Engineer: What surface does this nanobody cover on its target, a DUF370 domain-containing protein from Bacillota?

The target sequence is: MLLHIGGDTVVRTGDIIGIFDMDTSTVGKATRDFLTKAEQQKRVQYVNYDLPKSYVLTKETVYISPLNVSTLIKRWK

The starting nanobody is: QVQLVESGGGLVQPGRSLRLSCAASGYDISYSLMAWYRQAPGKQRELVASINSDGNAAYADSVKGRFTISRDNGKNTVYLQMNSLKPEDTAVYYCNVQLLNYWGQGTQVTVSS

Analyst: It covers a helix and the neighbouring strands and loops. Numbering each chain sequentially, the target offers Arg32, Thr36, Glu39 and Gln40 on the helix, along with greasy side chains such as Met22, Leu35, Val44 and Ile64. The binder's CDR1 lies along the helix, CDR3 reaches the greasy patch, and framework residues meet the target's Tyr49 and Leu51. All structures and binding outcomes here are computed estimates, and none has been measured.

Engineer: Suppose the binder takes Asp54→Glu in CDR2 and Leu100→Ile in CDR3. What happens to binding?

Analyst: Predicted binding stays put, so the starting design remains the incumbent, the best so far. Asp54 only grazes the target's Lys42, and Glu54 finds no lasting partner. Ile100 keeps leucine's contact with the target's Arg32 but loses Leu35, and the binder's Tyr102 stops hydrogen bonding to Arg32. Those contacts seem dispensable in this pose.

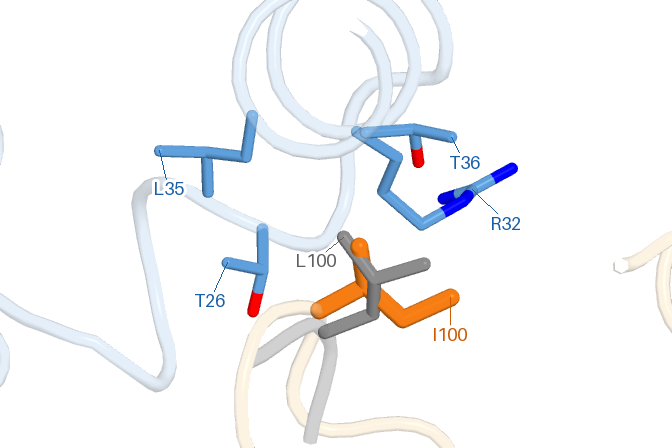
Leu100→Ile near the target's Arg32, Leu35 and Thr36, with the old side chain gray, the new one orange and target residues blue. These views use one predicted model apiece and draw its polar contacts as dashes; the text goes by what most predictions agree on, which may be fewer bonds.

Engineer: Does Leu100→His compromise recognition of the target?

Analyst: No, predicted recognition is about the same, and the incumbent stays. Histidine rests against the target's Arg32 and Leu35 as leucine does, and adds a hydrogen bond to Thr36. The binder's Asp54 gains a salt bridge to Lys42 while its Tyr27 leaves Thr36, so gains and losses may cancel.

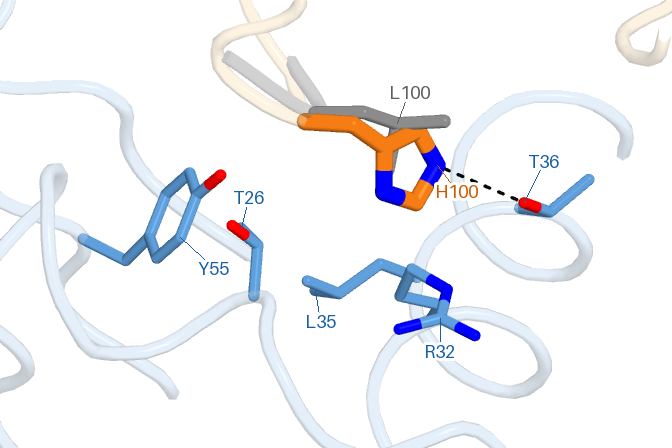
Leu100→His with the target's Arg32, Leu35, Thr36 and Tyr55.

Engineer: Would Tyr31→Phe in CDR1 be worth keeping?

Analyst: Not especially; modelled binding barely changes. Either ring lies against the target's Gln40, which suggests the hydroxyl contributes little. A new hydrogen bond from the binder's Tyr37 to the backbone of target Tyr49 brings no clear benefit.

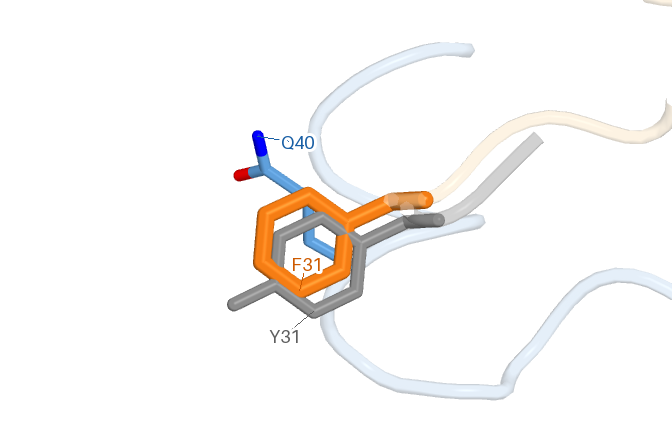
Tyr31→Phe beside the target's Gln40.

Engineer: Does binding get worse or better with Tyr27→Lys in CDR1?

Analyst: Far better, by prediction, and this variant becomes the incumbent. Tyrosine leans on the target's Thr36, whereas lysine forms a salt bridge with Glu39. The binder also settles differently: its Leu33 trades the target's Tyr49 for Met22 and Ile64, and its Tyr31 reaches Lys42, though some contacts with Leu51 and Pro52 go. The charge pair plausibly anchors a better fit to the greasy patch.

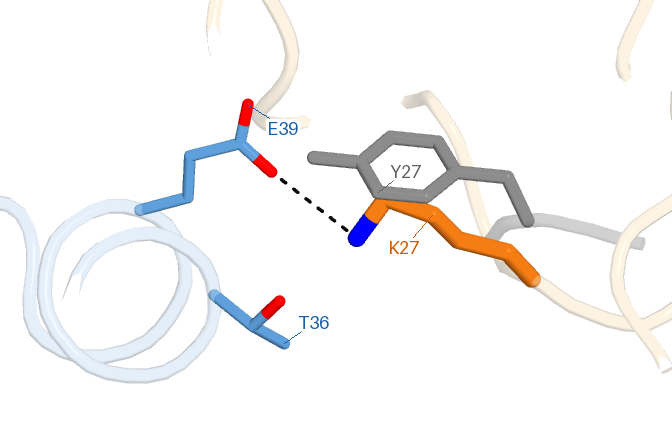
Tyr27→Lys with the target's Thr36 and Glu39.

Engineer: State whether Gln98→Arg with Leu100→His, both in CDR3, is favourable or unfavourable.

Analyst: Strongly unfavourable in the prediction. Arg98 keeps glutamine's contact with the target's Met22, adding a salt bridge to Asp23 and a hydrogen bond to the Pro52 backbone. His100 bonds to Glu39 but lacks leucine's backbone bond to Arg32. Elsewhere, the binder's Ser53 loses a hydrogen bond to Tyr46 and its Leu99 leaves Val44. Those losses may outweigh the new bonds. Histidine was neutral only in the earlier pose, so neither mutation can take the blame alone.

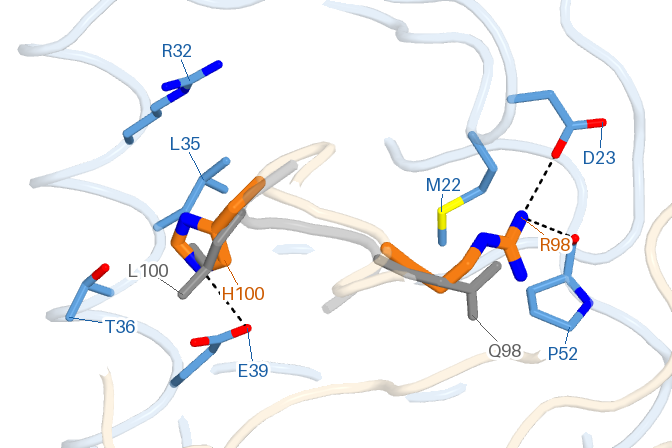
Gln98→Arg and Leu100→His among the target's Met22, Asp23, Arg32, Glu39 and Pro52.

Engineer: True or false: Lys27→Tyr with Gln98→Glu strengthens binding.

Analyst: False; predicted binding gets much weaker, with no reliable placement of the binder to read contacts from. The reversion removes the salt bridge to the target's Glu39, and given the earlier comparison at position 27, that probably accounts for much of the drop. The effect of a negative charge where Gln98 meets the target's Met22 can't be separated out.

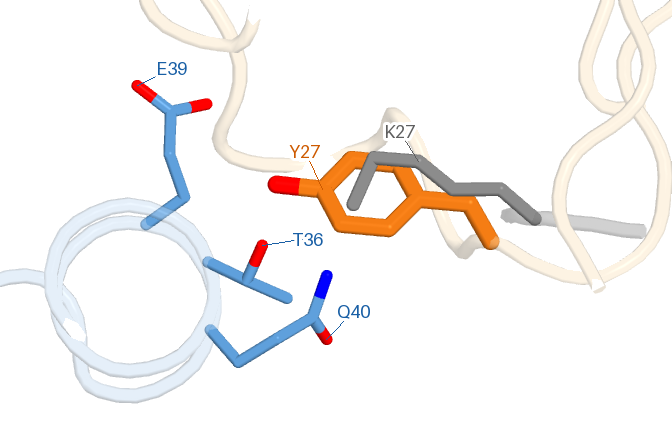
Lys27→Tyr near the target's Thr36, Glu39 and Gln40.

Engineer: What happens to binding if I introduce Ala57→Leu in CDR2?

Analyst: It falls sharply in the prediction, and the complex has no dependable arrangement. Alanine only brushes the target's Tyr49, so the contacts don't explain this. A larger side chain might disturb CDR2 itself.

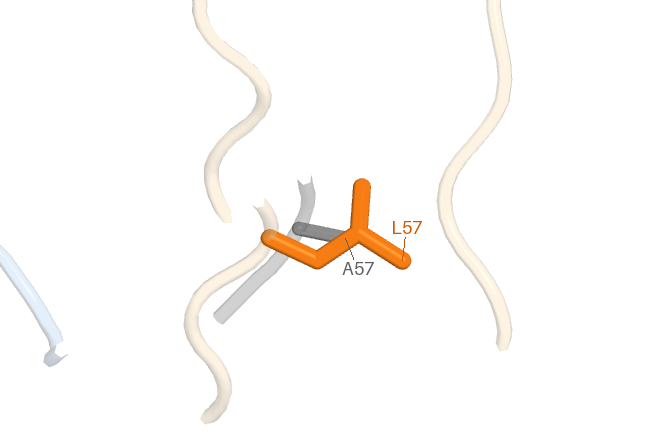
Ala57→Leu laid onto the incumbent's pose, with no target residue close enough to draw.

Engineer: Does Ser32→Asn in CDR1 with Ser53→Arg in CDR2 compromise recognition?

Analyst: Yes, predicted recognition suffers badly. The binder's Ser32 hydrogen bonds to the target's Glu39, while asparagine merely skims Tyr46. Ser53 hydrogen bonds to Tyr46, while arginine here engages Tyr49. The binder moves, pulling its Leu33 off the target's Met22 and Ile64. Losing both polar anchors may be what dislodges it, but the mutations' shares are unclear.

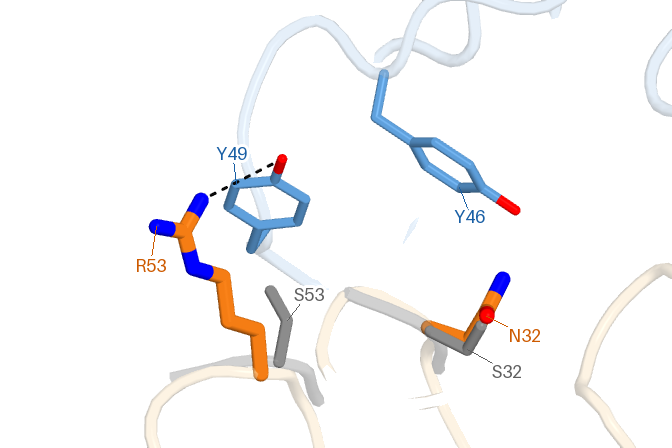
Ser32→Asn and Ser53→Arg near the target's Tyr46 and Tyr49, with the old binder laid onto the new pose.

Engineer: If Gln98→Pro were adopted, would it help?

Analyst: Not noticeably; computed binding is about level, so Gln98 stays. Proline keeps the contact with the target's Met22, and the binder's Leu47 picks up Pro52. Glutamine's amide therefore seems unnecessary here.

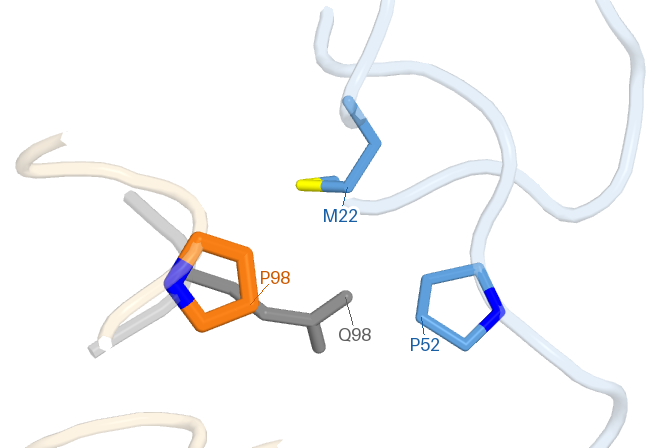
Gln98→Pro with the target's Met22 and Pro52.

Engineer: Is binding worse or better with Tyr31→Asn and Ser53→Arg together?

Analyst: Better, the prediction says, and both mutations join Lys27 in the incumbent. Asn31 gives up tyrosine's contact with the target's Glu39 but keeps Lys42. Arg53 preserves serine's hydrogen bonds to Tyr46, lies along Tyr46 and Lys42, and reaches the Val44 backbone, a natural role for a long hydrogen bond donor. The binder's Asn101 also bonds to the backbone of target Ser25. Neither mutation is isolated, but arginine is evidently acceptable here, which casts suspicion on Asn32 in the earlier pairing.

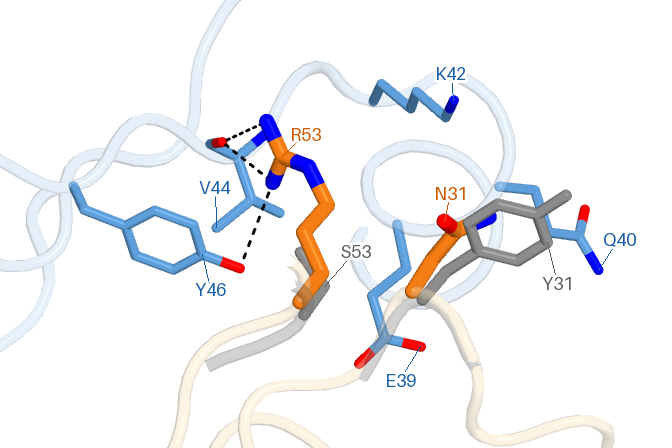
Tyr31→Asn and Ser53→Arg with the target's Glu39, Lys42, Val44 and Tyr46.

Engineer: Is Leu33→Ser in CDR1 favourable or unfavourable?

Analyst: Very unfavourable, as modelled. Leucine nestles against the target's Met22, Pro52 and Ile64, whereas serine makes only glancing contact with Glu39, Tyr46 and Ile64. A small polar group probably leaves that hydrophobic surface poorly covered.

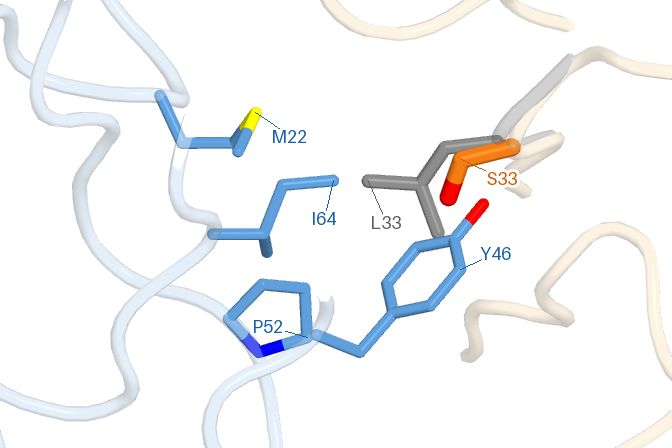
Leu33→Ser among the target's Met22, Tyr46, Pro52 and Ile64.

Engineer: True or false: Leu99→Tyr in CDR3 strengthens binding.

Analyst: False; it is expected to be far weaker. Leucine sits in a pocket formed by the target's Met22, Val44, Tyr55, Val62 and Ile64. Tyrosine gains Leu35 and a hydrogen bond to Glu39 but loses Met22 and Val62, and the binder's Arg53 loses its backbone bond to Tyr46. The rigid ring seems to fit badly enough to unsettle its neighbours.

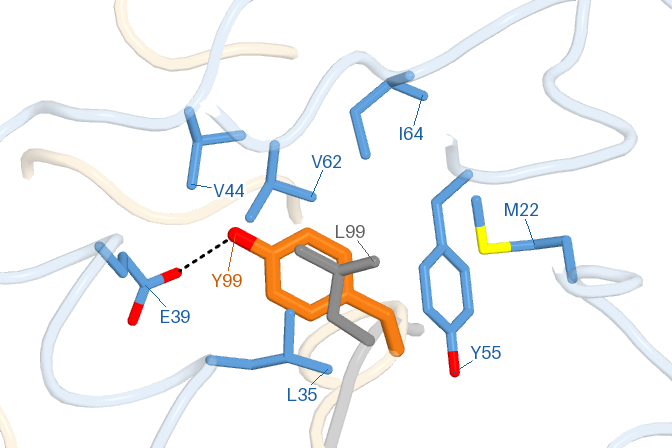
Leu99→Tyr with the target's Met22, Leu35, Glu39, Val44, Val62 and Ile64.

Engineer: And if I introduce Leu99→Met, what happens?

Analyst: Predicted binding increases, and Met99 is carried forward in the new incumbent. Methionine keeps all of leucine's pocket partners and adds the target's Leu35. Its flexible, unbranched chain probably follows the pocket's shape better than leucine or tyrosine. The gain comes even though the binder's Leu33 slips off Met22 and its Leu100 loosens from Arg32 and Thr36.

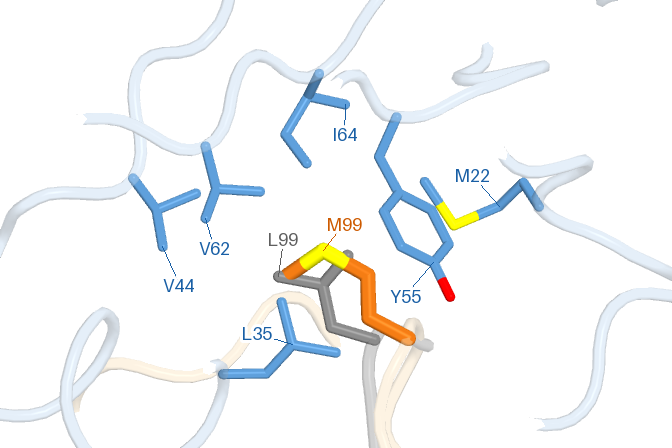
Leu99→Met among the target's Met22, Leu35, Val44, Tyr55, Val62 and Ile64.

Engineer: Does Ser50→Lys in CDR2 compromise recognition?

Analyst: Yes, severely in the prediction, which yields no trustworthy docking. Serine sits against the target's Pro52, and there may be too little room for a long side chain, charged or otherwise.

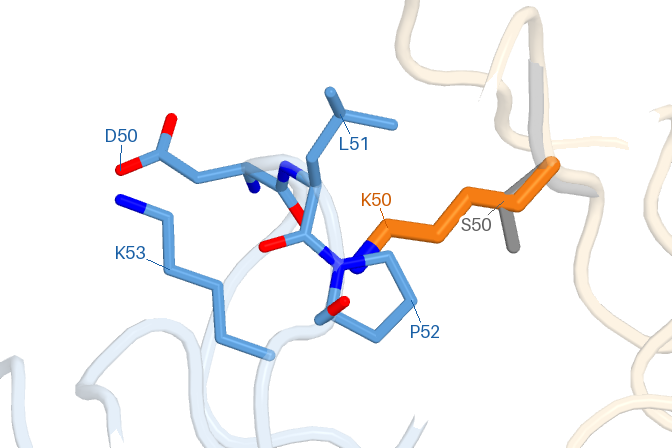
Ser50→Lys laid onto the incumbent's pose, near the target's Asp50, Leu51, Pro52 and Lys53.

Engineer: Would Leu100→Tyr be worth adopting?

Analyst: No, modelled binding declines. Leucine touches the target's Leu35 and bonds through its backbone to Arg32. Tyrosine loses that bond but spreads along the helix, hydrogen bonding to Thr36, Glu39 and the helix backbone. Meanwhile the binder's Met99 loses the target's Val44 and Val62, so the added surface bonds seem to cost some pocket filling.

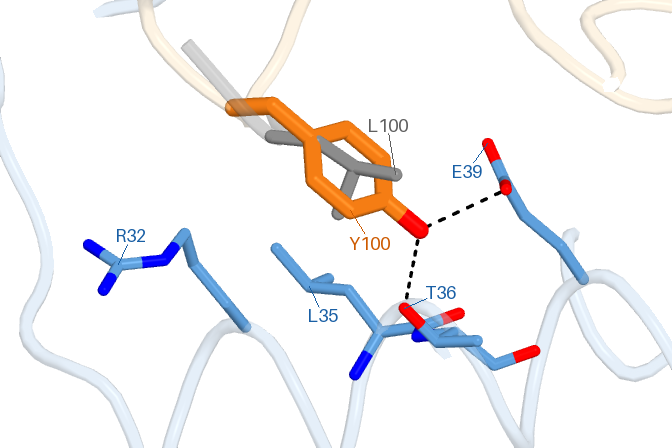
Leu100→Tyr with the target's Arg32, Leu35, Thr36 and Glu39.

Engineer: Does binding get worse or better with Leu33→Phe in CDR1 and Tyr59→Phe in CDR2?

Analyst: Much worse, according to the prediction. Phe33 keeps the target's Ile64 but leaves Pro52 for Val44, Gln45 and Tyr46, and the binder's Arg53 loses its hold on Tyr46. Position 59 hardly reaches the target's Leu51 with either ring. Crowding by Phe33 is the likelier cause, though this variant doesn't isolate it.

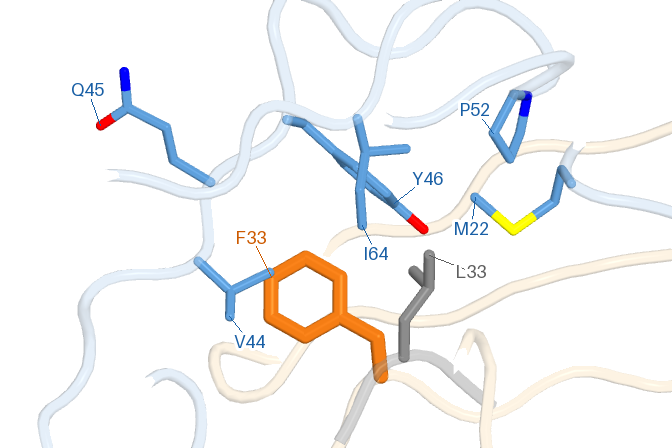
Leu33→Phe among the target's Val44, Gln45, Tyr46, Pro52 and Ile64.

Engineer: State whether Ser50→Leu is favourable or unfavourable.

Analyst: The prediction is strongly unfavourable. Leucine touches the target's Pro52 as serine does, but the binder's Leu33 and Leu47 both lose that proline, and its Arg53 loses the backbone bond to Tyr46. A new bond from the binder's Gln98 to the Met22 backbone doesn't compensate. Since lysine also fares poorly here, size looks like the shared problem.

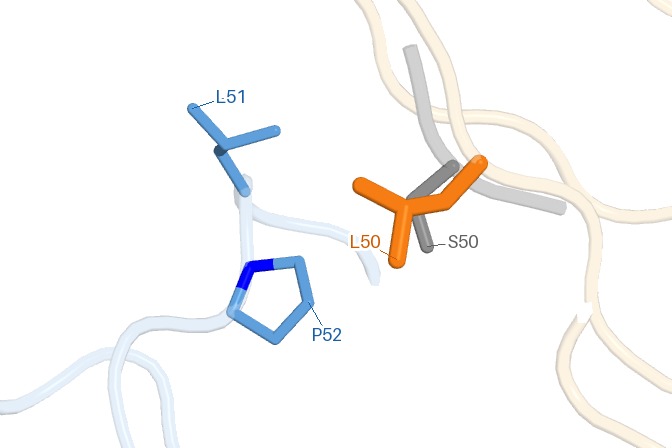
Ser50→Leu beside the target's Leu51 and Pro52.

Engineer: True or false: Ser32→Arg in CDR1 with Asn56→Lys in CDR2 strengthens binding.

Analyst: False; computed binding drops a long way. The binder's Arg32 replaces serine's hydrogen bond to the target's Glu39 with a salt bridge, but Lys27 loses its own, suggesting competition for the same carboxylate. Lys56 still touches the target's Tyr49 but lacks asparagine's hydrogen bond. The binder's Leu33 also leaves Pro52, and its Arg53 loses a bond to Tyr46. Either mutation could be responsible.

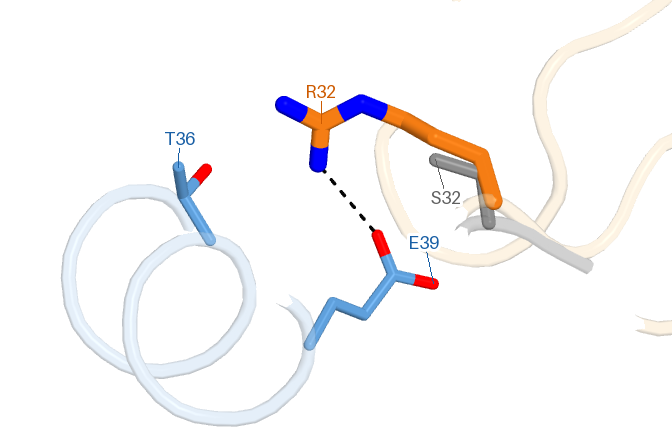
Ser32→Arg with the target's Thr36 and Glu39.

Engineer: Which design comes out best overall?

Analyst: The one carrying Tyr27→Lys, Tyr31→Asn, Ser53→Arg and Leu99→Met. It is predicted to bind far better than the start, with a confidently modelled interface.

Its sequence is: QVQLVESGGGLVQPGRSLRLSCAASGKDISNSLMAWYRQAPGKQRELVASINRDGNAAYADSVKGRFTISRDNGKNTVYLQMNSLKPEDTAVYYCNVQMLNYWGQGTQVTVSS

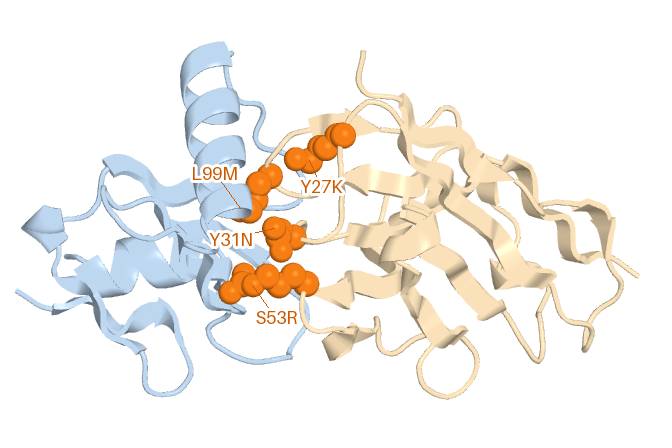
The whole final complex, with the target pale blue, the binder pale orange and side chains that differ from the start as orange spheres.

Engineer: So what does this target want from a binder?

Analyst: The predictions favour lysine at binder position 27 to pair with the target's Glu39, with Ser32 hydrogen bonding alongside. They favour a flexible hydrophobic side chain at 99, methionine being the best tried, in the pocket of target Met22, Leu35, Val44, Tyr55, Val62 and Ile64, and a medium-sized one, leucine, at 33 against Pro52 and Ile64. Binder Arg53, introduced with Asn31, holds the target's Val44 backbone and Tyr46, while binder Asn56 bonds to Tyr49.

They argue against bulk at binder positions 50 and 57, tyrosine at 99 or 100 and serine at 33. With less certainty, they also disfavour a ring at 33, a charge at 98 or a second cation competing for the target's Glu39. Added hydrogen bonds and salt bridges don't appear to pay when they loosen the pocket or the hold on the target's Tyr46.